The starting design was a 69-residue minibinder, modelled with its fourth strand lying along a strand of the target, a dienelactone hydrolase family protein from Alphaproteobacteria. Every structure and every effect on binding described here came from computation, with no experiment behind it.

The target: MNTVKLTAADGHQFSAYKAGPEGATKGLVVVQEIFGVNSHMRFASDTLARAGFAVIAPALFDRVERDVELGYTSETVQKGLELRAGITEEQVMMDIEASAAALGLTSIGIIGYCWGGTIAWWGATRSKSFKAACGWYGGGIAPTRSETP

The starting binder: MTIRLTDSDGVVYDVELGDDGAKVRNKPDIPDANLLLFYDKEDNFVMLREIETGEQVAFLKDVTIERID

Computed backbone of the complex, before any changes:
């Protein structure tokens, strides 16, 4: 189990999936789709960790409902959209900044998938914590194509 | 959200970022799905790449970024 607990600037406590070699000098904040930090997000995080990055993936839905992991059906899309609607942009920013701080590195990027891709752009344009951003906007689920600089 | 990207030559890319994909509204030759958008803050460029082929479909040097929605 590679889960840690973090605290955002407003005092909100949340879980994050953490992976990567102990001596990594570059870090990545990995941002979920509307389905939570599910097995697909853990697989993407693990793939990046094997490439040598210190990785952290915050459970953004913890602000509304804890331990959410959704599959990919029309019903879970509706659930994910309802959960997302309960979270403000400011709350998302606090969670990703706390996640970046937890890596303890100076060279940190942010990568996100769909909704997480939009959040990655928020991170890069609104925060000084990230040196680069990457958004993946694929039609299907393609975790094996997760490459970043 | 829609962002407007302007390169050093004044070429404009209006990119709609949604939950189900990205769309470059003013460039019909750029595919609507399976896009990777990469932004390097240090070197100030944006790259758009087609995920399945790996083809670079746009490169914006010295980019200006605006939120237009």
């Amino acid at each position: 189990m590679n889960t840690v607990k973090l605290t955002a600037a407003d005092g909100h406590q949340f879980s994050a999936y953490k992976a990567g070699p102990e001596g990594a000098t570059k870090g990545l904040v990995v941002v979920q789709e509307i389905f939570g930090v599910n097995s697909h997000m853990r697989f993407a995080s693990d793939t990046l960790a094997r490439a040598g990055f210190a990785v952290i993936a915050p459970a953004l839905f913890d602000r509304v409902e804890r331990d959410v992991e959704l599959g990919y059906t029309s019903e879970t899309v509706q659930k994910g959209l309802e959960l997302r609607a309960g979270i403000t942009e400011e709350q998302v920013m606090m969670d990703i900044e706390a996640s970046a701080a937890a890596l303890g590195l100076t060279s940190i990027g942010i990568i996100g998938y769909c909704w997480g891709g939009t959040i990655a752009w928020w991170g890069a344009t609104r925060s000084k914590s990230f040196k680069a951003a990457c958004g993946w906007y694929g039609g299907g689920i393609a975790p094996t194509r997760s490459e970043t600089p | 959200m829609t962002i407007r990207l302007t390169d050093s030559d004044g070429v404009v890319y209006d990119v709609e970022l949604g939950d189900d994909g990205a769309k470059v509204r003013n460039k019909p030759d750029i595919p609507d799905a399976n896009l990777l958008l990469f932004y390097d803050k240090e070197d100030n460029f944006v790259m758009l790449r087609e995920i399945e082929t790996g083809e670079q479909v746009a490169f914006l040097k010295d980019v200006t970024i605006e939120r237009i929605d």

Binder residues Leu35, Leu37, Tyr39 and Lys41 made backbone hydrogen bonds with target Tyr137, Gly135, Ala133 and Lys131, respectively. Beside this pairing, binder Ile3, Leu5, Leu17, Leu37, Tyr39 and Val46 gathered around Trp121 on a target helix. Binder Asp19 and Arg67 formed salt bridges with target Arg84 and Glu89. Each variant mutated the best binder so far, called the parent.

## Positions 5, 41 and 53

Mutating leucine 5 to glycine, lysine 41 to arginine and threonine 53 to isoleucine was predicted to make the binder far less potent than the parent. The variant could not be placed reliably on the target. Glycine removed a side chain that had touched target Trp121, a plausible cost, though the mutations could not be judged separately.

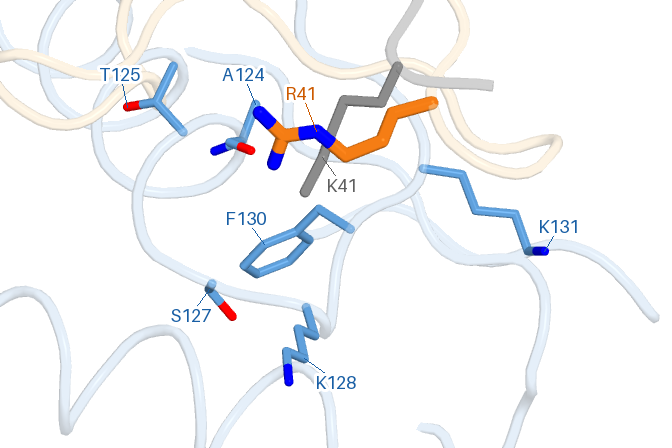
Lysine 41 to arginine, laid onto the parent's pose near target Ala124, Ser127 and Lys131, with the old side chain gray, the new one orange and the target's residues blue. Throughout, dashed lines are the polar contacts of just the one model drawn; some don't hold up in repeat predictions, and the text doesn't count them.

## Positions 39 and 46

With tyrosine 39 to methionine and valine 46 to aspartate, predicted engagement was severely impaired, and no dependable pose emerged. Both original residues had rested against target Trp121. Losing an aromatic ring there, or bringing a charge into that nonpolar cluster, could have been responsible.

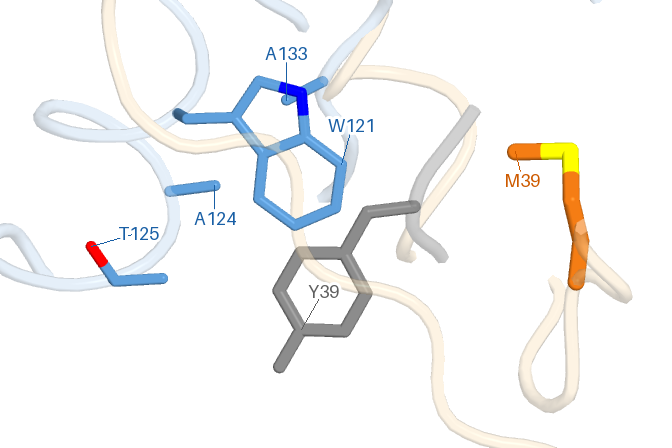
Tyrosine 39 to methionine, laid onto the parent's pose near target Trp121, Ala124 and Ala133.

## Positions 3, 41 and 51

The mutations were isoleucine 3 to leucine, lysine 41 to methionine and isoleucine 51 to tyrosine, and the predicted hold was looser. The isoleucines had touched target Trp121 and Trp136, while the lysine had hydrogen-bonded to the backbone of target Ala124 and Ser127. Methionine cannot donate such side-chain bonds, but the pose was too uncertain to assign a cause.

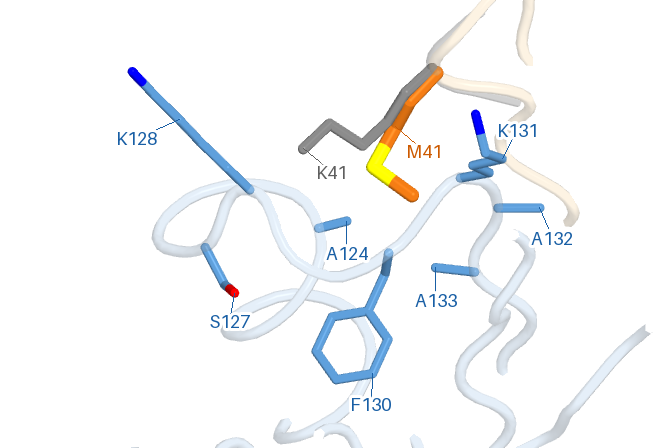
Lysine 41 to methionine, with target Ala124, Ser127 and Lys131.

## Position 36

Next came leucine 36 to lysine, which underperformed the parent in predicted binding. Leucine had lain against target Cys134 and Trp136. Lysine may have replaced that packing poorly, though the model gave no trustworthy arrangement to inspect.

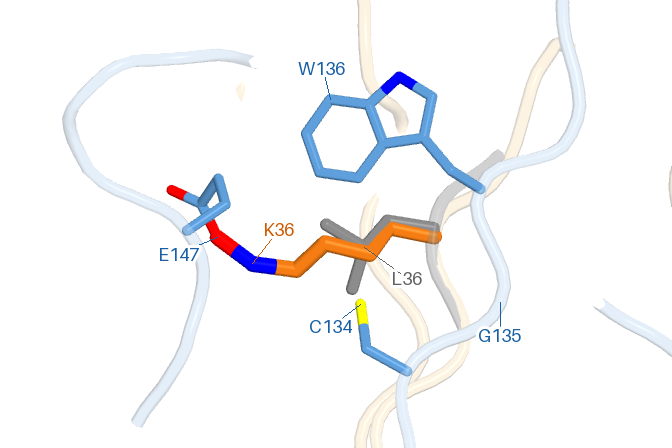
Leucine 36 to lysine, with target Cys134, Trp136 and Glu147.

## Positions 35 and 41

Leucine 35 to tryptophan with lysine 41 to tyrosine was expected to make the binder much less potent. Both positions had joined the backbone pairing, at target Tyr137 and Lys131. Bulky rings may have disturbed its ends, but the variant's placement was unresolved. The starting design remained the parent.

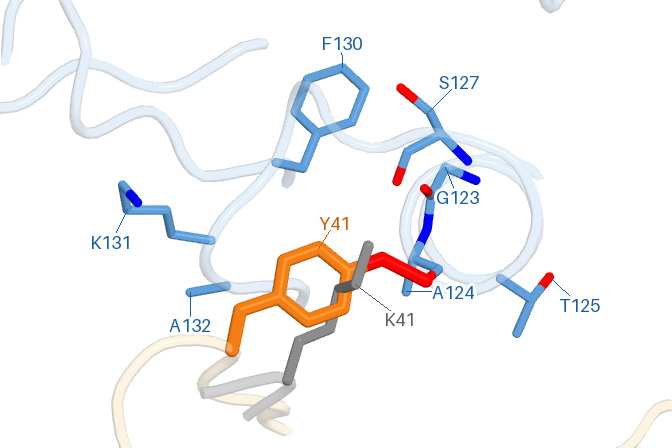
Lysine 41 to tyrosine, with target Ala124, Ser127 and Lys131.

## Position 37

When the binder took on leucine 37 to tryptophan, predicted engagement was greatly enhanced. Leucine had touched target Trp121 and Tyr137. Tryptophan kept those contacts and the backbone bond to Gly135, added packing against Ala120, Ala133, Cys134 and Gly135, and hydrogen-bonded to Tyr137.

The large ring apparently filled space between the target's helix and strand that leucine had left open. Although binder Leu17 and Ala22 lost contact with target Tyr137, this variant became the parent.

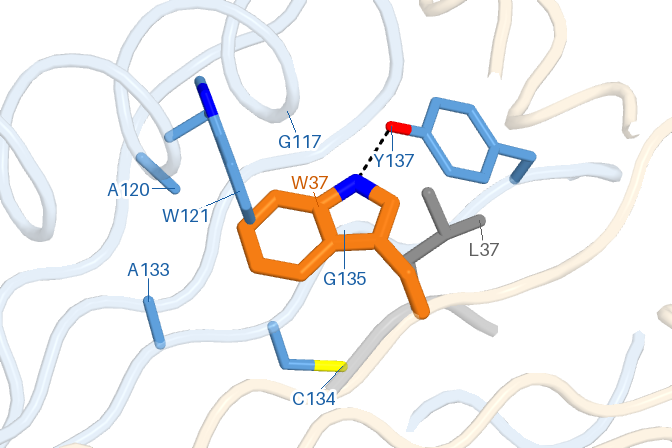
Leucine 37 to tryptophan, with target Ala120, Trp121, Gly135 and Tyr137.

## Positions 36 and 41

For leucine 36 to isoleucine with lysine 41 to proline, the computed hold was far looser. Isoleucine kept target Trp136 but lost Tyr137. Proline still touched target Lys131, but lost the packing on Ala124 and all of the lysine's hydrogen bonds. Proline has neither a backbone NH nor a side-chain donor, so it probably frayed this end of the pairing.

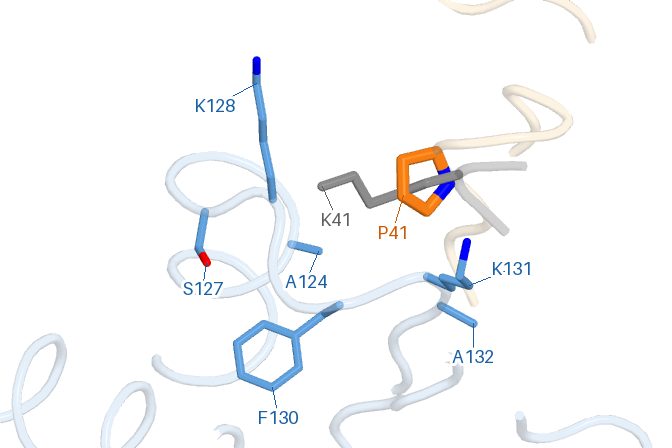
Lysine 41 to proline, with target Ala124, Ser127, Phe130 and Lys131.

## Position 37 again

The binder carrying tryptophan 37 to methionine fell far short of the parent in predicted binding. Methionine retained only the packing on target Trp121 and the backbone bond to Gly135. Binder Leu17 and Ala22 returned to target Tyr137, but a slim, flexible chain seemed a poor substitute for the broad ring.

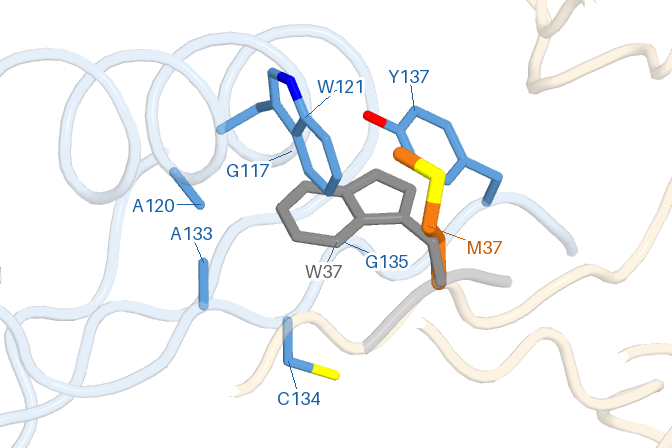
Tryptophan 37 to methionine, with target Ala120, Trp121, Gly135 and Tyr137.

## Positions 35, 36 and 65

Leucine 35 to phenylalanine, leucine 36 to arginine and isoleucine 65 to proline were together predicted to make the binder more potent. Position 35 only grazed target Tyr137, before and after. Arginine preserved the packing on target Trp136 and Tyr137 and added hydrogen bonds to the backbone of Tyr137 and Gly139, which its long, donor-tipped chain suits.

Proline touched target Thr125 as well as Trp121, and binder Arg67 regained its salt bridge with target Glu89. No single mutation could take the credit, and all three were carried forward.

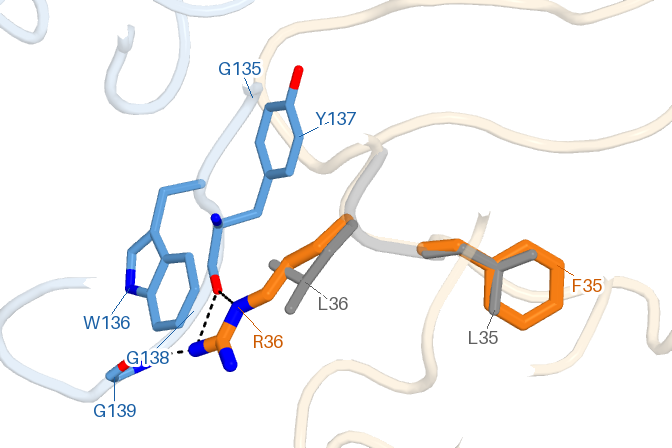
Leucine 36 to arginine and leucine 35 to phenylalanine, with target Trp136, Tyr137 and Gly139.

## Position 42

With glutamate 42 to glutamine, predicted engagement was essentially preserved. Both side chains lay against target Lys131, suggesting that the negative charge contributed little. The parent was kept.

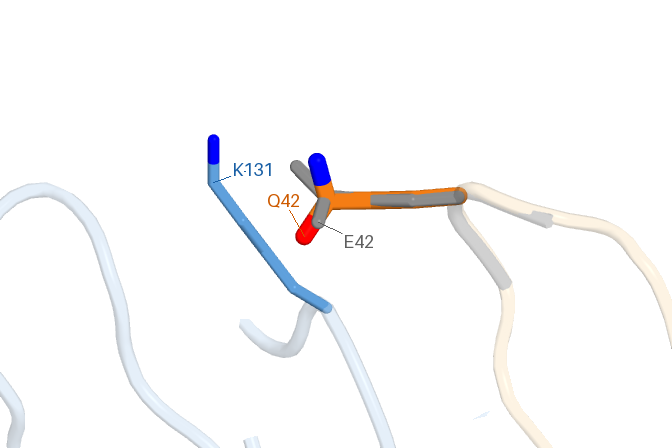
Glutamate 42 to glutamine, with target Lys131.

## Positions 36 and 37

The mutations were arginine 36 to leucine and tryptophan 37 to leucine, and the modelled hold was much looser. Position 36 lost its hydrogen bonds to the target backbone, while position 37 fell back to packing on target Trp121 and pairing with Gly135. Given the methionine result, losing the ring probably explained much of the drop.

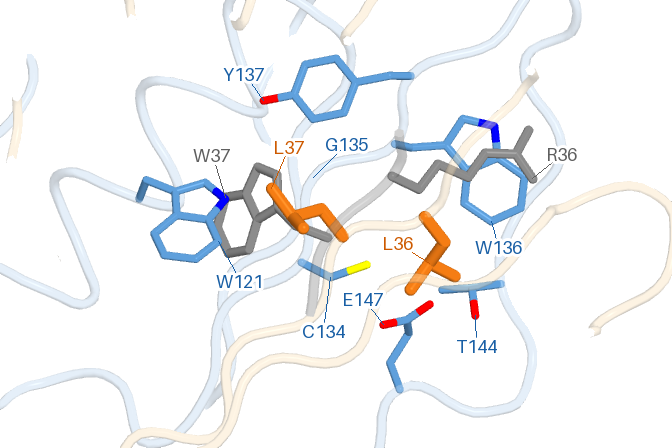
Tryptophan 37 to leucine and arginine 36 to leucine, with target Trp121, Cys134, Trp136 and Tyr137.

## Positions 35, 40 and 51

A variant with phenylalanine 35 to asparagine, aspartate 40 to arginine and isoleucine 51 to methionine underperformed the parent in predicted binding. Positions 35 and 40 still only brushed the target, and position 51 stayed against target Tyr137. Elsewhere, binder Arg36 lost its hydrogen bonds and Glu42 left target Lys131, but the contacts established no clear cause.

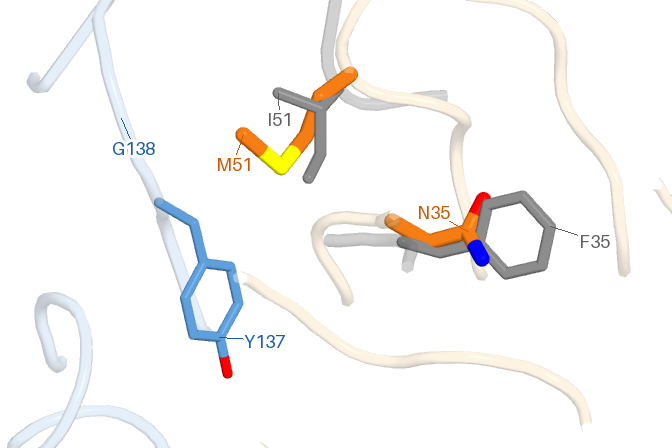
Isoleucine 51 to methionine and phenylalanine 35 to asparagine, with target Tyr137 and Gly138.

## Positions 2 and 42

Threonine 2 to lysine with glutamate 42 to isoleucine was predicted to make the binder more potent. Position 2 had no lasting target contact in either form, and position 42 still touched target Lys131. Isoleucine may have suited that lysine's hydrocarbon stem, but the contacts did not explain the gain, and binder Lys41 even lost its bond to target Ser127. Both mutations entered the parent.

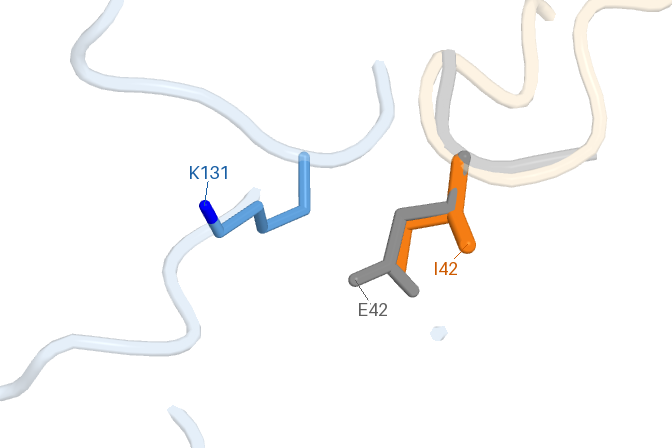
Glutamate 42 to isoleucine, with target Lys131.

## Position 37 on the new parent

When the binder took on tryptophan 37 to leucine alone, predicted engagement was badly impaired, and the pose became uncertain. The ring had reached from target Ala120 and Trp121 across to Tyr137. The other accumulated mutations evidently could not make up for its removal.

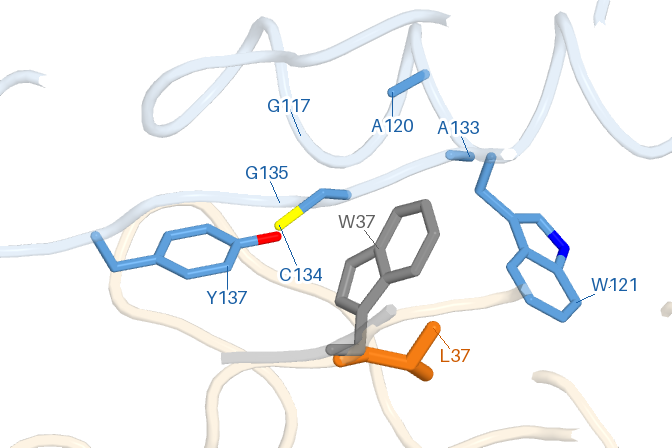
Tryptophan 37 to leucine, with target Ala120, Trp121, Gly135 and Tyr137.

## Positions 65 and 67

For proline 65 to isoleucine with arginine 67 to histidine, the predicted hold was about the same. Isoleucine kept target Trp121 but lost Thr125. Histidine gave up the salt bridge to target Glu89, yet touched Thr125, hydrogen-bonded to Trp121 and removed a positive charge near Arg126. These trades may have cancelled, and the parent stayed.

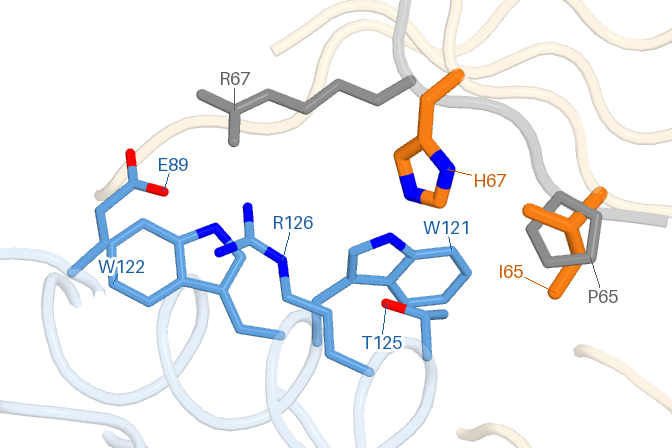
Arginine 67 to histidine and proline 65 to isoleucine, with target Glu89, Trp121, Thr125 and Arg126.

## Position 51

The binder carrying isoleucine 51 to leucine roughly matched the parent in predicted binding and did not replace it. Leucine kept target Tyr137 but lost Gly138. Binder Arg36 also lost its hydrogen bonds to the target backbone, suggesting that those were dispensable.

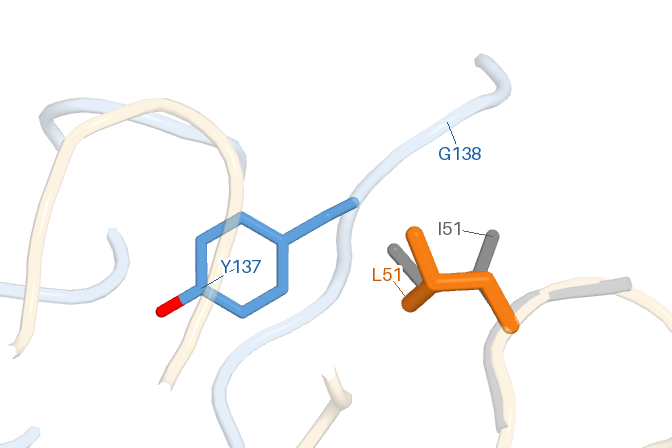
Isoleucine 51 to leucine, with target Tyr137 and Gly138.

## Positions 37 and 39

Tryptophan 37 to isoleucine with tyrosine 39 to leucine was expected to make the binder far less potent. No convincing pose was found. Both rings had pressed against target Trp121, and smaller aliphatic side chains probably left that surface poorly covered.

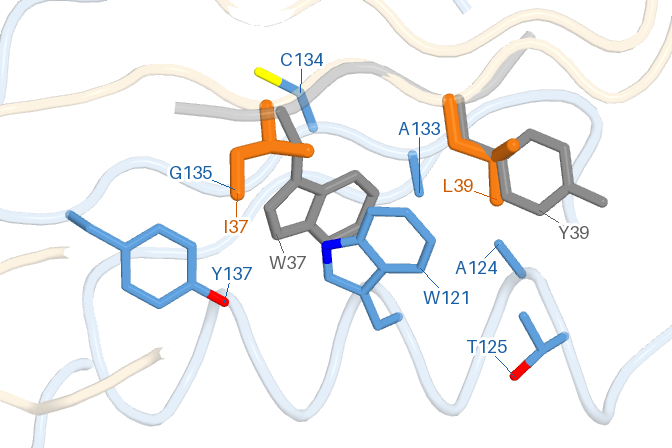
Tryptophan 37 to isoleucine and tyrosine 39 to leucine, with target Trp121, Ala124 and Tyr137.

## Positions 36, 37 and 65

With arginine 36 to isoleucine, tryptophan 37 to isoleucine and proline 65 to isoleucine, predicted engagement was severely impaired. The original residues had together covered target Trp121, Thr125, Trp136 and Tyr137, whereas the variant could not be positioned with any assurance. Earlier results made the missing tryptophan the likeliest cause.

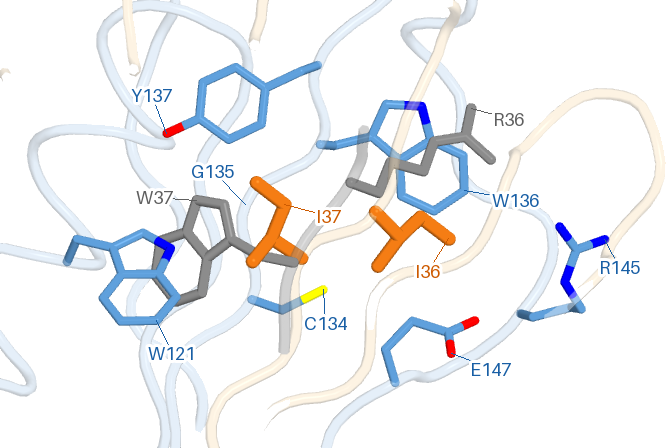
Tryptophan 37 to isoleucine and arginine 36 to isoleucine, with target Trp121, Trp136 and Tyr137.

## The overall best

The best design carried Lys2, Phe35, Arg36, Trp37, Ile42 and Pro65. It had a confidently modelled interface and was predicted to bind far better than the start.

Its sequence: MKIRLTDSDGVVYDVELGDDGAKVRNKPDIPDANFRWFYDKIDNFVMLREIETGEQVAFLKDVTPERID

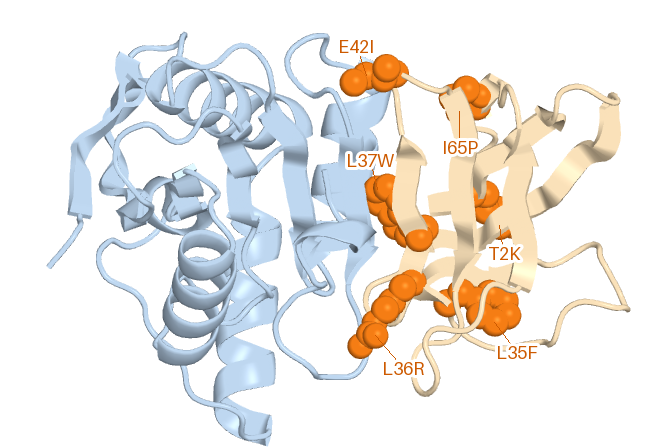
The whole final complex, with the target pale blue, the binder pale orange and the side chains that differ from the start as orange spheres.

Above all, the predictions favored a strand paired with the target's backbone, carrying tryptophan at binder position 37 between target Trp121 and Tyr137. Every variant that exchanged it for a smaller side chain fared much worse. They also favored keeping Tyr39 and the nonpolar binder residues at 3, 5 and 46 around target Trp121, and Lys41 bonded to the target's backbone, although these were only ever changed in combination.

At binder position 36, they favored packing on target Trp136, with arginine or leucine but not lysine. The edges were more forgiving: position 51 accepted isoleucine or leucine, and position 42 needed no negative charge. The changes to avoid were shrinking position 37 and, less certainly, placing glycine or a charge in the cluster around target Trp121, or proline where the strands pair.